Mutating a minibinder against 7,8-dihydroneopterin aldolase

Our target was 7,8-dihydroneopterin aldolase from Bacteroidales.

Its sequence was: MLFRSKIYLKNVRFHAYHGVLPQETQVGNDYVVNLDVSYDFSKAMETDELAGTLNYAELYELVKQEMEIPSKLLEHVAGRIGKRLFAEYPTIQKIQLAITKVNPPFGADCDGAGVEVVLTNDKTL

The starting minibinder, 84 residues long, was: SRLRRRIEDFLREALSRDEDGVQYAFIYEDDDYIYVGRVGINNGRYIFQLQKYDRERKSSRWKKLRTNDMDEALEALVDFAESQ

Computed backbone of the complex, before any changes:
């Protein structure tokens, strides 16, 4: 059966200390996170029961905890979040995760720069 | 004020270099805040930023402006730095 339902976090804001530059590790940057989780909640659609879906408050708390742990690379942060999501919620089929550093500290006049990953629980998705 | 003087010095140093790239400076700090300045040049226009980091809340506010008018930059950054 094709899986077509998602649970998501949209433009969640964090202040965090990722990066390699001295000011980044001392005073931090603002980040915006977008997370899409492919999860079959068809049972909750019929039953109106919380047990039939994935709690987006729990997704938020997981993301928050990982954003609070500094890494040099946003790729590493994305990797940690992805691994933990699949480990704690093994029925998730796919995630799409974007981490954006707001006002990044390189010379470009831009609103943000970051990474995006699409991760599957198996390689056939 | 001391904060205003430090912001002026940062802007003056940015002008004296007048080259591509991004400059960063820890401009000023006290028990409550750390102020970090950033300046770059893009397509012949200066981009000034000031980060006001709140030590207690572990959060920042930012002021960003694009101008070659140093009086405008100073006024905007000082107003921001001194605002709540």
């Amino acid at each position: 059966m094709l899986f077509r339902s998602k649970i998501y976090l949209k433009n969640v804001r964090f202040h965090a200390y990722h990066g390699v530059l001295p000011q980044e590790t001392q005073v931090g940057n603002d980040y915006v996170v977008n997370l899409d989780v492919s999860y079959d909640f068809s049972k909750a659609m019929e039953t109106d029961e919380l047990a039939g879906t994935l709690n987006y408050a729990e997704l938020y708390e997981l993301v928050k905890q990982e954003m609070e742990i500094p890494s040099k690379l946003l790729e590493h942060v994305a990797g940690r979040i992805g691994k933990r999501l699949f480990a704690e919620y093994p029925t998730i089929q796919k995630i799409q995760l974007a981490i954006t550093k707001v006002n990044p500290p390189f010379g470009a006049d831009c609103d943000g720069a970051g990474v995006e990953v699409v991760l599957t629980n198996d390689k056939t998705l | 004020s001391r904060l205003r003087r430090r912001i002026e010095d940062f802007l003056r140093e940015a002008l004296s270099r007048d080259e591509d790239g991004v400059q960063y400076a820890f401009i000023y700090e006290d028990d409550d805040y750390i102020y970090v300045g950033r300046v770059g040049i893009n397509n012949g226009r200066y981009i000034f930023q000031l980060q006001k980091y709140d030590r207690e809340r572990k959060s920042s506010r930012w002021k960003k402006l694009r101008t070659n008018d140093m009086d405008e930059a100073l006024e905007a950054l000082v107003d921001f730095a001194e605002s709540q």

Nothing was measured at the bench, so every structure and every change in binding here is a model's prediction.

The first trial made two mutations in the binder, V22Y and S59F. V22 rested against the target's G107, while S59 only grazed its H15. Computed binding went down sharply, and the starting design remained the current lead. The model could not place the variant reliably, so there were no contacts to tell us which mutation was responsible.

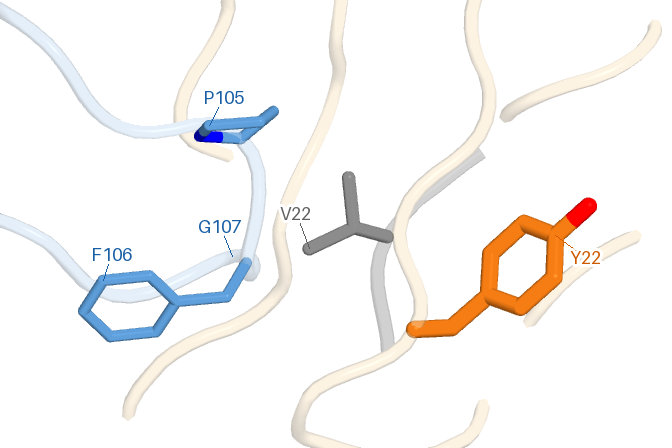
V22Y is shown near target P105, F106 and G107, with the old side chain gray, the new one orange and the target's residues blue. These views use one predicted model apiece and draw its polar contacts as dashes; the text counts only contacts that most of the models share.

Next came N42H, Y53V and K58Y. N42 lay against target D109, and the backbone of K58 hydrogen-bonded to target H15. Y53 nestled among the target's H15, Y17 and V27, with a hydrogen bond to Y17. Together these mutations were expected to reduce affinity greatly. No dependable pose emerged, though valine plausibly could not span the surface that tyrosine had covered.

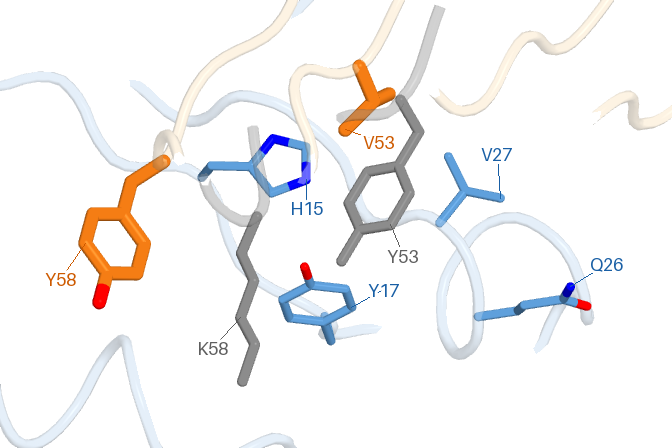
Y53V and K58Y appear beside target H15, Y17 and V27.

The third trial changed the binder's fourth strand with W62Y, K64F and R66N. W62 hydrogen-bonded to target D30. Both K64 and R66 formed salt bridges with target D109, and K64 also bonded to the backbone of target C110. Computed binding fell steeply, leaving the placement uncertain. Removing two positive charges beside an aspartate may have been costly, as may losing the tryptophan.

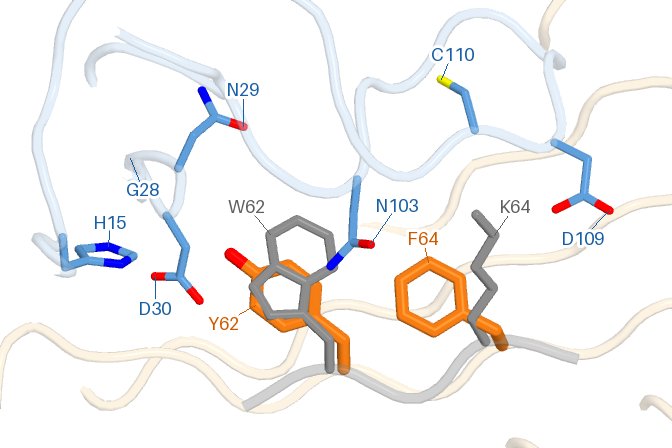
W62Y and K64F are drawn with target D30, N103, D109 and C110.

Trial four paired Y24I with W62L. Y24 touched the target's Q23 and P105 and hydrogen-bonded to that proline's backbone, while W62 had its bond to target D30. The pair was expected to reduce affinity. I24 found no lasting partner, and L62 leaned on target N103. Neither side chain can form a hydrogen bond, and new bonds elsewhere apparently did not compensate.

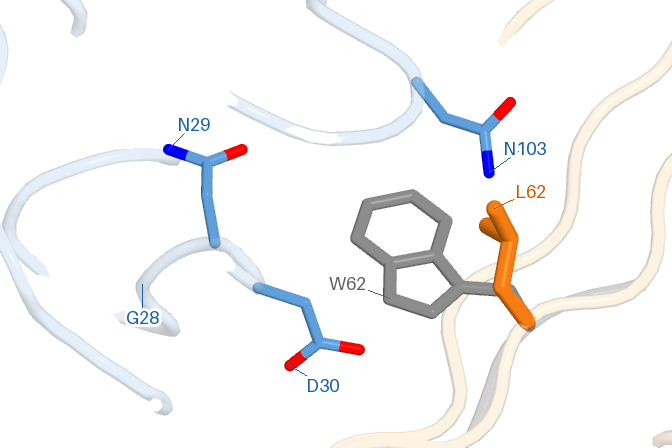
W62L is seen with target N29, D30 and N103.

In trial five, the mutations were R38V and S60Y. From the second strand, R38 reached a target loop, bonding to the backbone of N103 and P104 and lying against P105. S60 hydrogen-bonded to target H15. Computed binding dropped a long way, with no trustworthy pose. Valine could not have supplied arginine's side-chain bonds, and the tyrosine may have been too bulky.

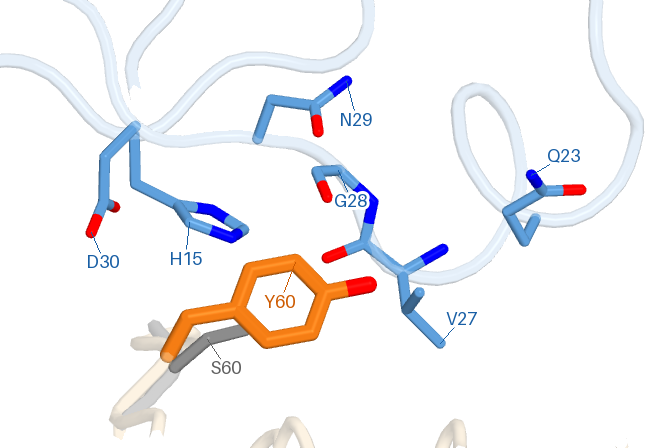
S60Y is shown near target H15 and D30, with the variant laid onto the earlier design's pose.

The sixth trial combined Y24E, F26L and Y53I. On the target, Y24 contacted Q23 and P105, F26 contacted Q23 and Q26, and Y53 covered H15, Y17 and V27. A large loss of affinity was predicted. The model settled on no clear arrangement, perhaps because three aromatic rings had left the binding face at once.

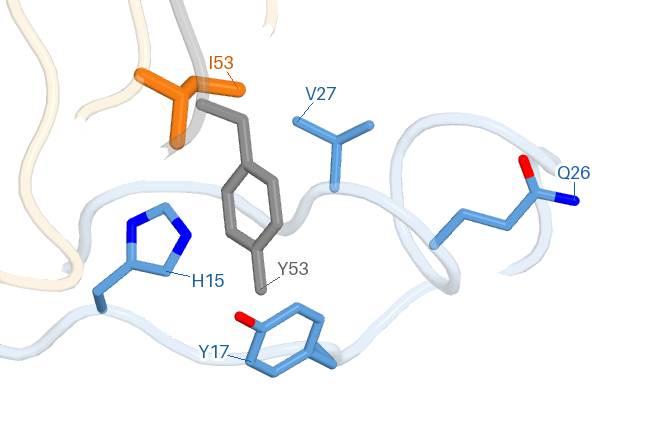
Y53I appears with target H15, Y17 and V27.

Trial seven brought F26Y and S59N. F26 sat against the target's Q23 and Q26, and S59 brushed its H15. Computed binding was essentially unchanged, so the current lead stayed. Y26 touched and hydrogen-bonded to target Q26 but no longer packed against target Q23, while N59 made fuller contact with target H15. The exchanges seem to have roughly cancelled.

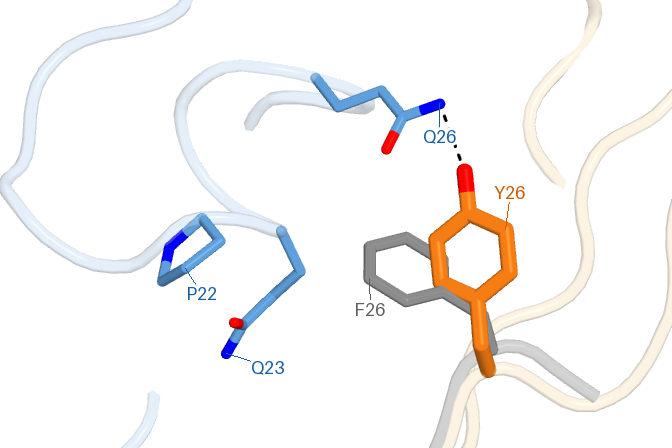
F26Y is drawn beside target P22, Q23 and Q26.

For trial eight, take Y53M and K58L, which replaced the ring among target H15, Y17 and V27 and the lysine whose backbone bonded to that histidine. Computed binding went down. M53 kept only target V27, and L58 lay against target H15. The binder's Q51 and W62 each lost a hydrogen bond too, suggesting that the disturbance spread across the sheet.

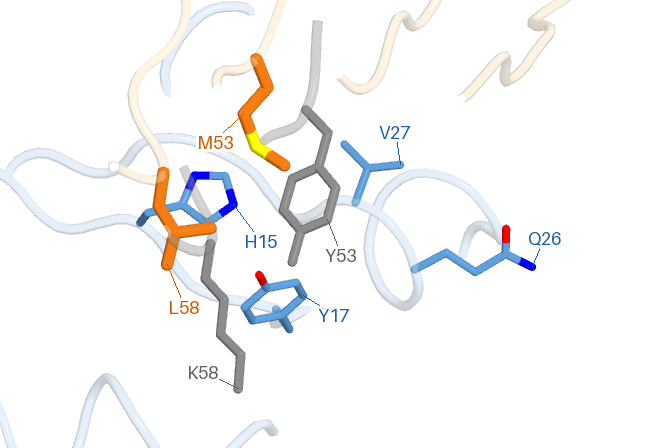
Y53M and K58L are shown with target H15, Y17 and V27.

The ninth trial made R38Q and K58V. R38 had held the target loop from N103 to P105, and K58 had its backbone bond to target H15. This combination was expected to reduce affinity. Q38 still touched target P105 but bonded to target Q23, and V58 had no stable contact. The binder shifted, and Y53 lost its bond to target Y17. Glutamine may have been too short to hold the loop as arginine had.

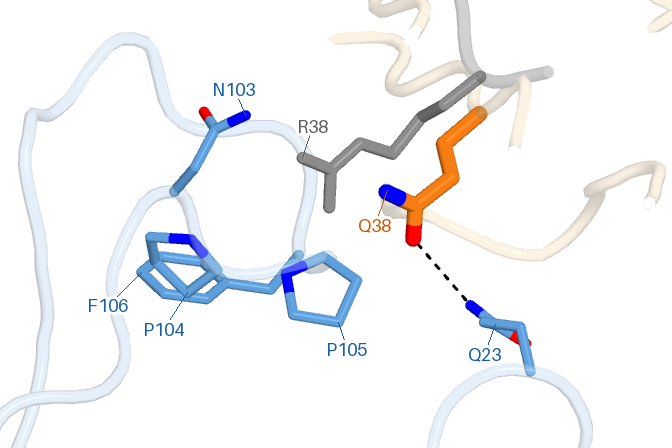
R38Q is seen near target Q23, N103, P104 and P105.

Trial ten joined Y53A to K64F. Y53 occupied the patch around target Y17, and K64 engaged target D109 and C110. Computed binding plunged, and the pose was too uncertain to read. A reasonable guess is that two separate attachment points were weakened together.

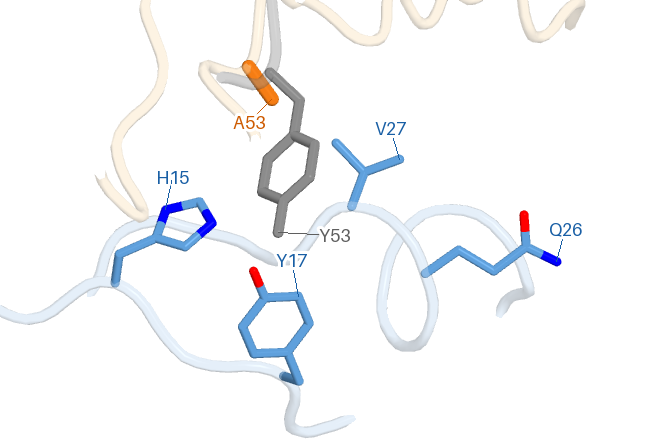
Y53A is drawn with target H15, Y17 and V27.

Trial eleven introduced F26K, I47R and Q49V. F26 lay against target Q23 and Q26. On the third strand, I47 touched target D109 and Q49 skimmed target N103. These mutations were expected to enhance affinity, and all three entered the current lead.

K26 hydrogen-bonded to target Q26, R47 kept contact with target D109 while bonding to the backbone of target G107, and V49 had no consistent partner. Meanwhile Y24 picked up target L21, and K64 traded its bonds to target D109 and C110 for one to N103. Long hydrogen-bond donors may have suited these polar surroundings, but no single mutation could be credited.

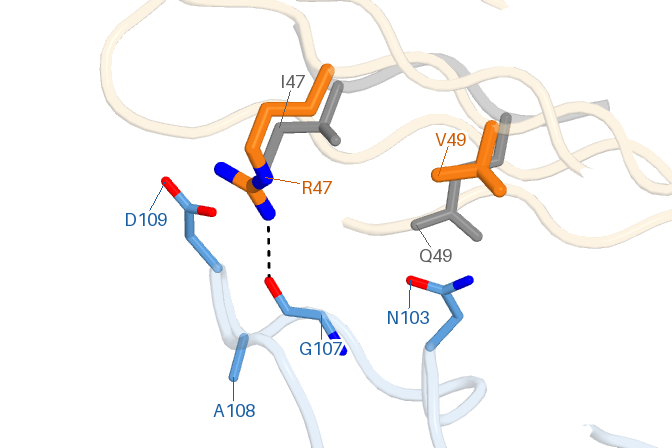
I47R and Q49V appear near target N103, G107 and D109.

The twelfth trial tested V36L and R38Y. V36 sat against target Q23 and V27. In the current lead, R38 bonded to the target's N29 and N103 backbone and touched its P105. Computed binding went far down. Without a reliable pose, crowding by leucine could not be distinguished from the effect of replacing arginine.

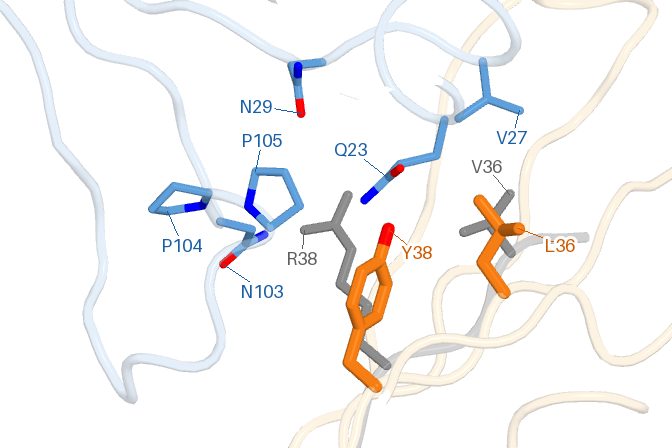
R38Y and V36L are shown with target Q23, V27, N29, N103 and P105.

Then came K26A, E29M and N42H. K26 hydrogen-bonded to target Q26, E29 just reached that same residue, and N42 by now had no regular partner. Affinity was predicted to fall. None of the new side chains made lasting contact, and packing was lost between Y24 and target L21 and between V36 and target Q23. Those losses, with the lysine's bond, presumably outweighed the polar contacts gained elsewhere.

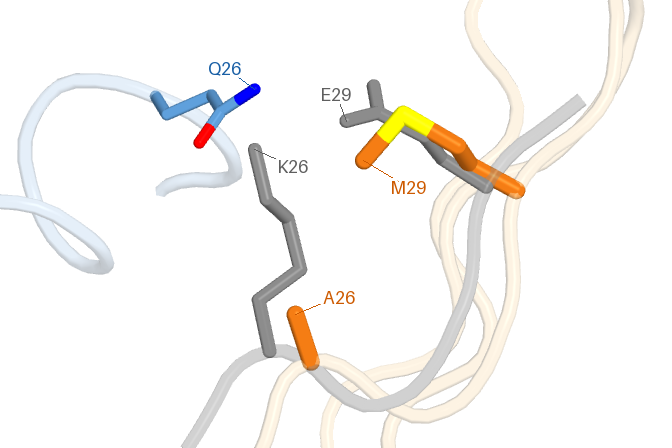
K26A and E29M are drawn beside target Q26.

Trial fourteen combined R38Y with R47Q. R38 contacted target N29, N103 and P105, while R47 held target G107 and D109. Computed binding went up, and this variant became the current lead. Y38 lay across target P105 and G107 and took over the bond to the glycine's backbone. Q47 made only glancing contacts, but K64 regained target C110 and R66 packed against target D109. So tyrosine could be accommodated at position 38, which suggests that the trouble in trial twelve came from V36L or from the combination of neighbours.

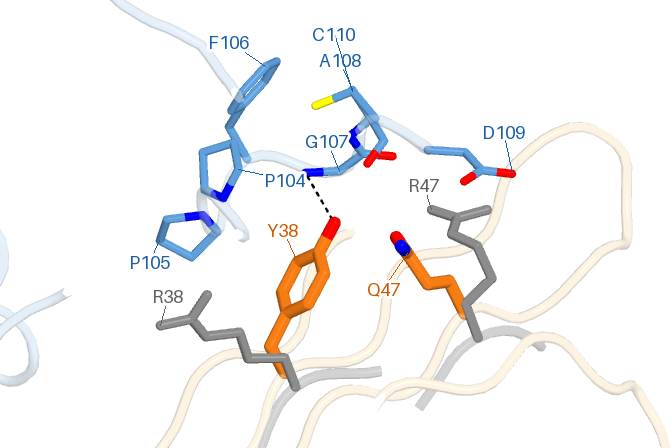
R38Y and R47Q appear along the target stretch from P104 to C110.

In trial fifteen we had Y38T and Y53E. One tyrosine covered target P105 and G107, and the other covered target H15, Y17 and V27. The pair was expected to reduce affinity substantially. T38 had no steady hold on the target. E53 hydrogen-bonded to target H15 and Y17 and touched target V27, but no longer packed against Y17. Hydrogen bonds apparently could not make up for the two missing rings.

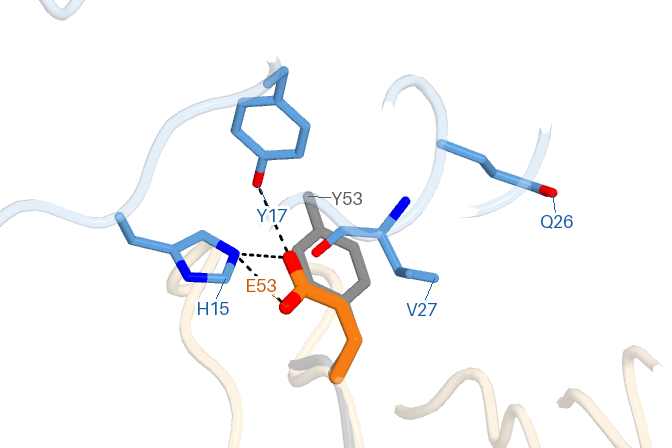
Y53E is shown among target H15, Y17 and V27.

The sixteenth trial made Y24F, S59E and W62F. Y24 touched target L21, Q23 and P105, S59 grazed target H15, and W62 lay on target D30 and N103, bonding to D30. Computed binding fell heavily. F24 lost target P105 and its backbone bond to target Q23, F62 kept its packing without the hydrogen bond, and Y38 let go of target G107. The polar groups on the original rings may have mattered, although the added negative charge could also have contributed.

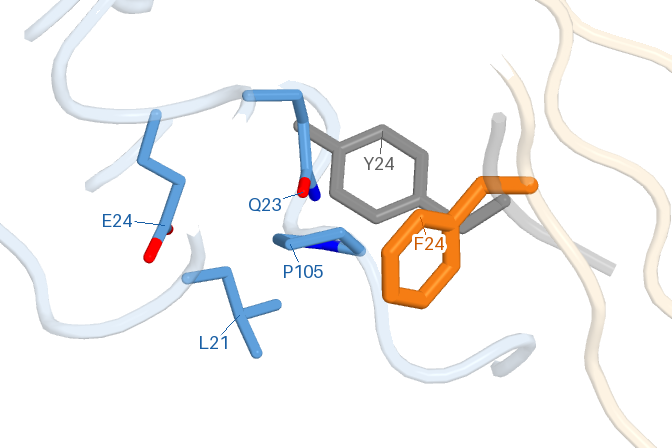
Y24F is seen with target L21, Q23 and P105.

Trial seventeen brought A25L, K26Q and V36Y. A25 brushed target Q23, K26 bonded to target Q26, and V36 rested on target Q23 and V27. The prediction was for reduced affinity. Y36 kept valine's partners and bonded to target Q26, while the other two new residues made little or no contact. However, Y24 lost its hold on target L21 and Y38 on target P105, so the larger ring may have displaced its neighbours.

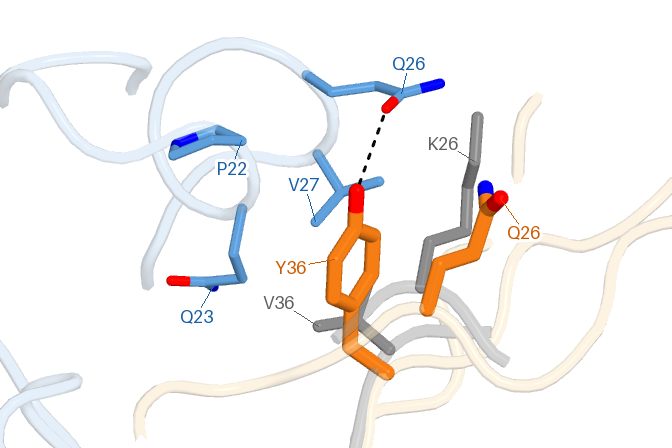
V36Y and K26Q are drawn with target Q23, Q26 and V27.

Trial eighteen paired V22S with Y53W. V22 lay against target F106 and G107, and Y53 sat among target H15, Y17 and V27. There was a large drop in computed binding. S22 hardly reached the loop. W53 bonded to the target's H15 and V27 backbone but lost its Y17, and the binder's Q51 lost target V27. Serine may have offered too little surface, and tryptophan a poorly matched shape.

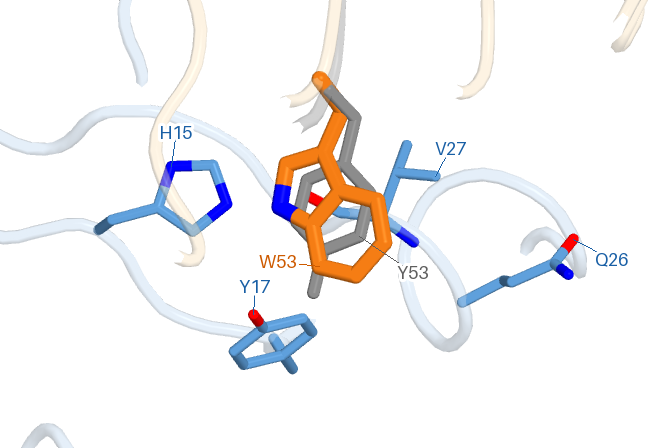
Y53W appears beside target H15, Y17 and V27.

Trial nineteen made V22F and Y38R. V22 touched target F106 and G107, while Y38 covered target P105 and G107 and bonded to the glycine's backbone. Computed binding rose, and both mutations were kept. F22 spread over target P105, F106 and G107. The restored R38 bonded to the target's N29 and N103 backbone and touched its P105. The two plausibly divided the work, with phenylalanine covering the loop and arginine supplying hydrogen bonds, though neither was tested alone.

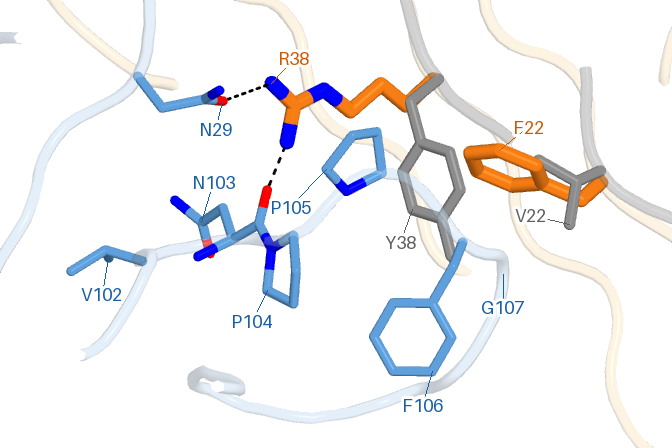
Y38R and V22F are shown with target N29, N103, P105, F106 and G107.

That variant was the best overall, with computed binding far above that of the start. It differed from the starting design by V22F, F26K, I47Q and Q49V.

Its sequence was: SRLRRRIEDFLREALSRDEDGFQYAKIYEDDDYIYVGRVGINNGRYQFVLQKYDRERKSSRWKKLRTNDMDEALEALVDFAESQ

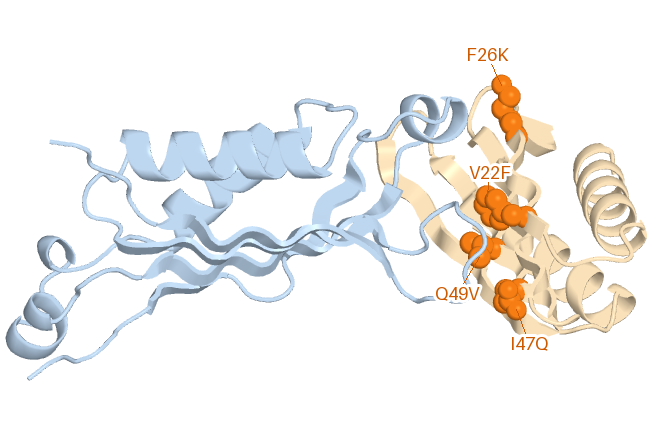
The whole final complex shows the target in pale blue and the binder in pale orange, with side chains that differ from the start as orange spheres.

So what did this target want from a binder? The predictions favored a sheet that presented aromatic rings alongside well-placed hydrogen-bond donors. Phenylalanine at binder position 22 covered the target loop from P105 to G107, and tyrosine at 24 bridged target L21, Q23 and P105. Tyrosine at 53 fitted target H15, Y17 and V27, and tryptophan at 62 both packed against and bonded to target D30. The binder's I34 and V36 supplied compact hydrophobic contact with target V27, and its Q51 bonded to the adjoining target backbone.

At position 38, the predictions favored a side chain able to bond to the target loop's backbone, either arginine or tyrosine depending on its neighbours. Around target G107 to C110, they favored polar and positive binder residues: N42, Q47, K64 and R66, the last forming a salt bridge with target D109.

As for what to avoid, computed binding went down in every variant that replaced binder Y24, Y53 or W62, even with another aromatic residue. It also went down whenever V36 was enlarged, K64 became phenylalanine, or position 38 held valine, threonine or glutamine. All of these mutations came with others, so the case against any one is an inference, best supported at Y53, where six different replacements each accompanied a predicted loss.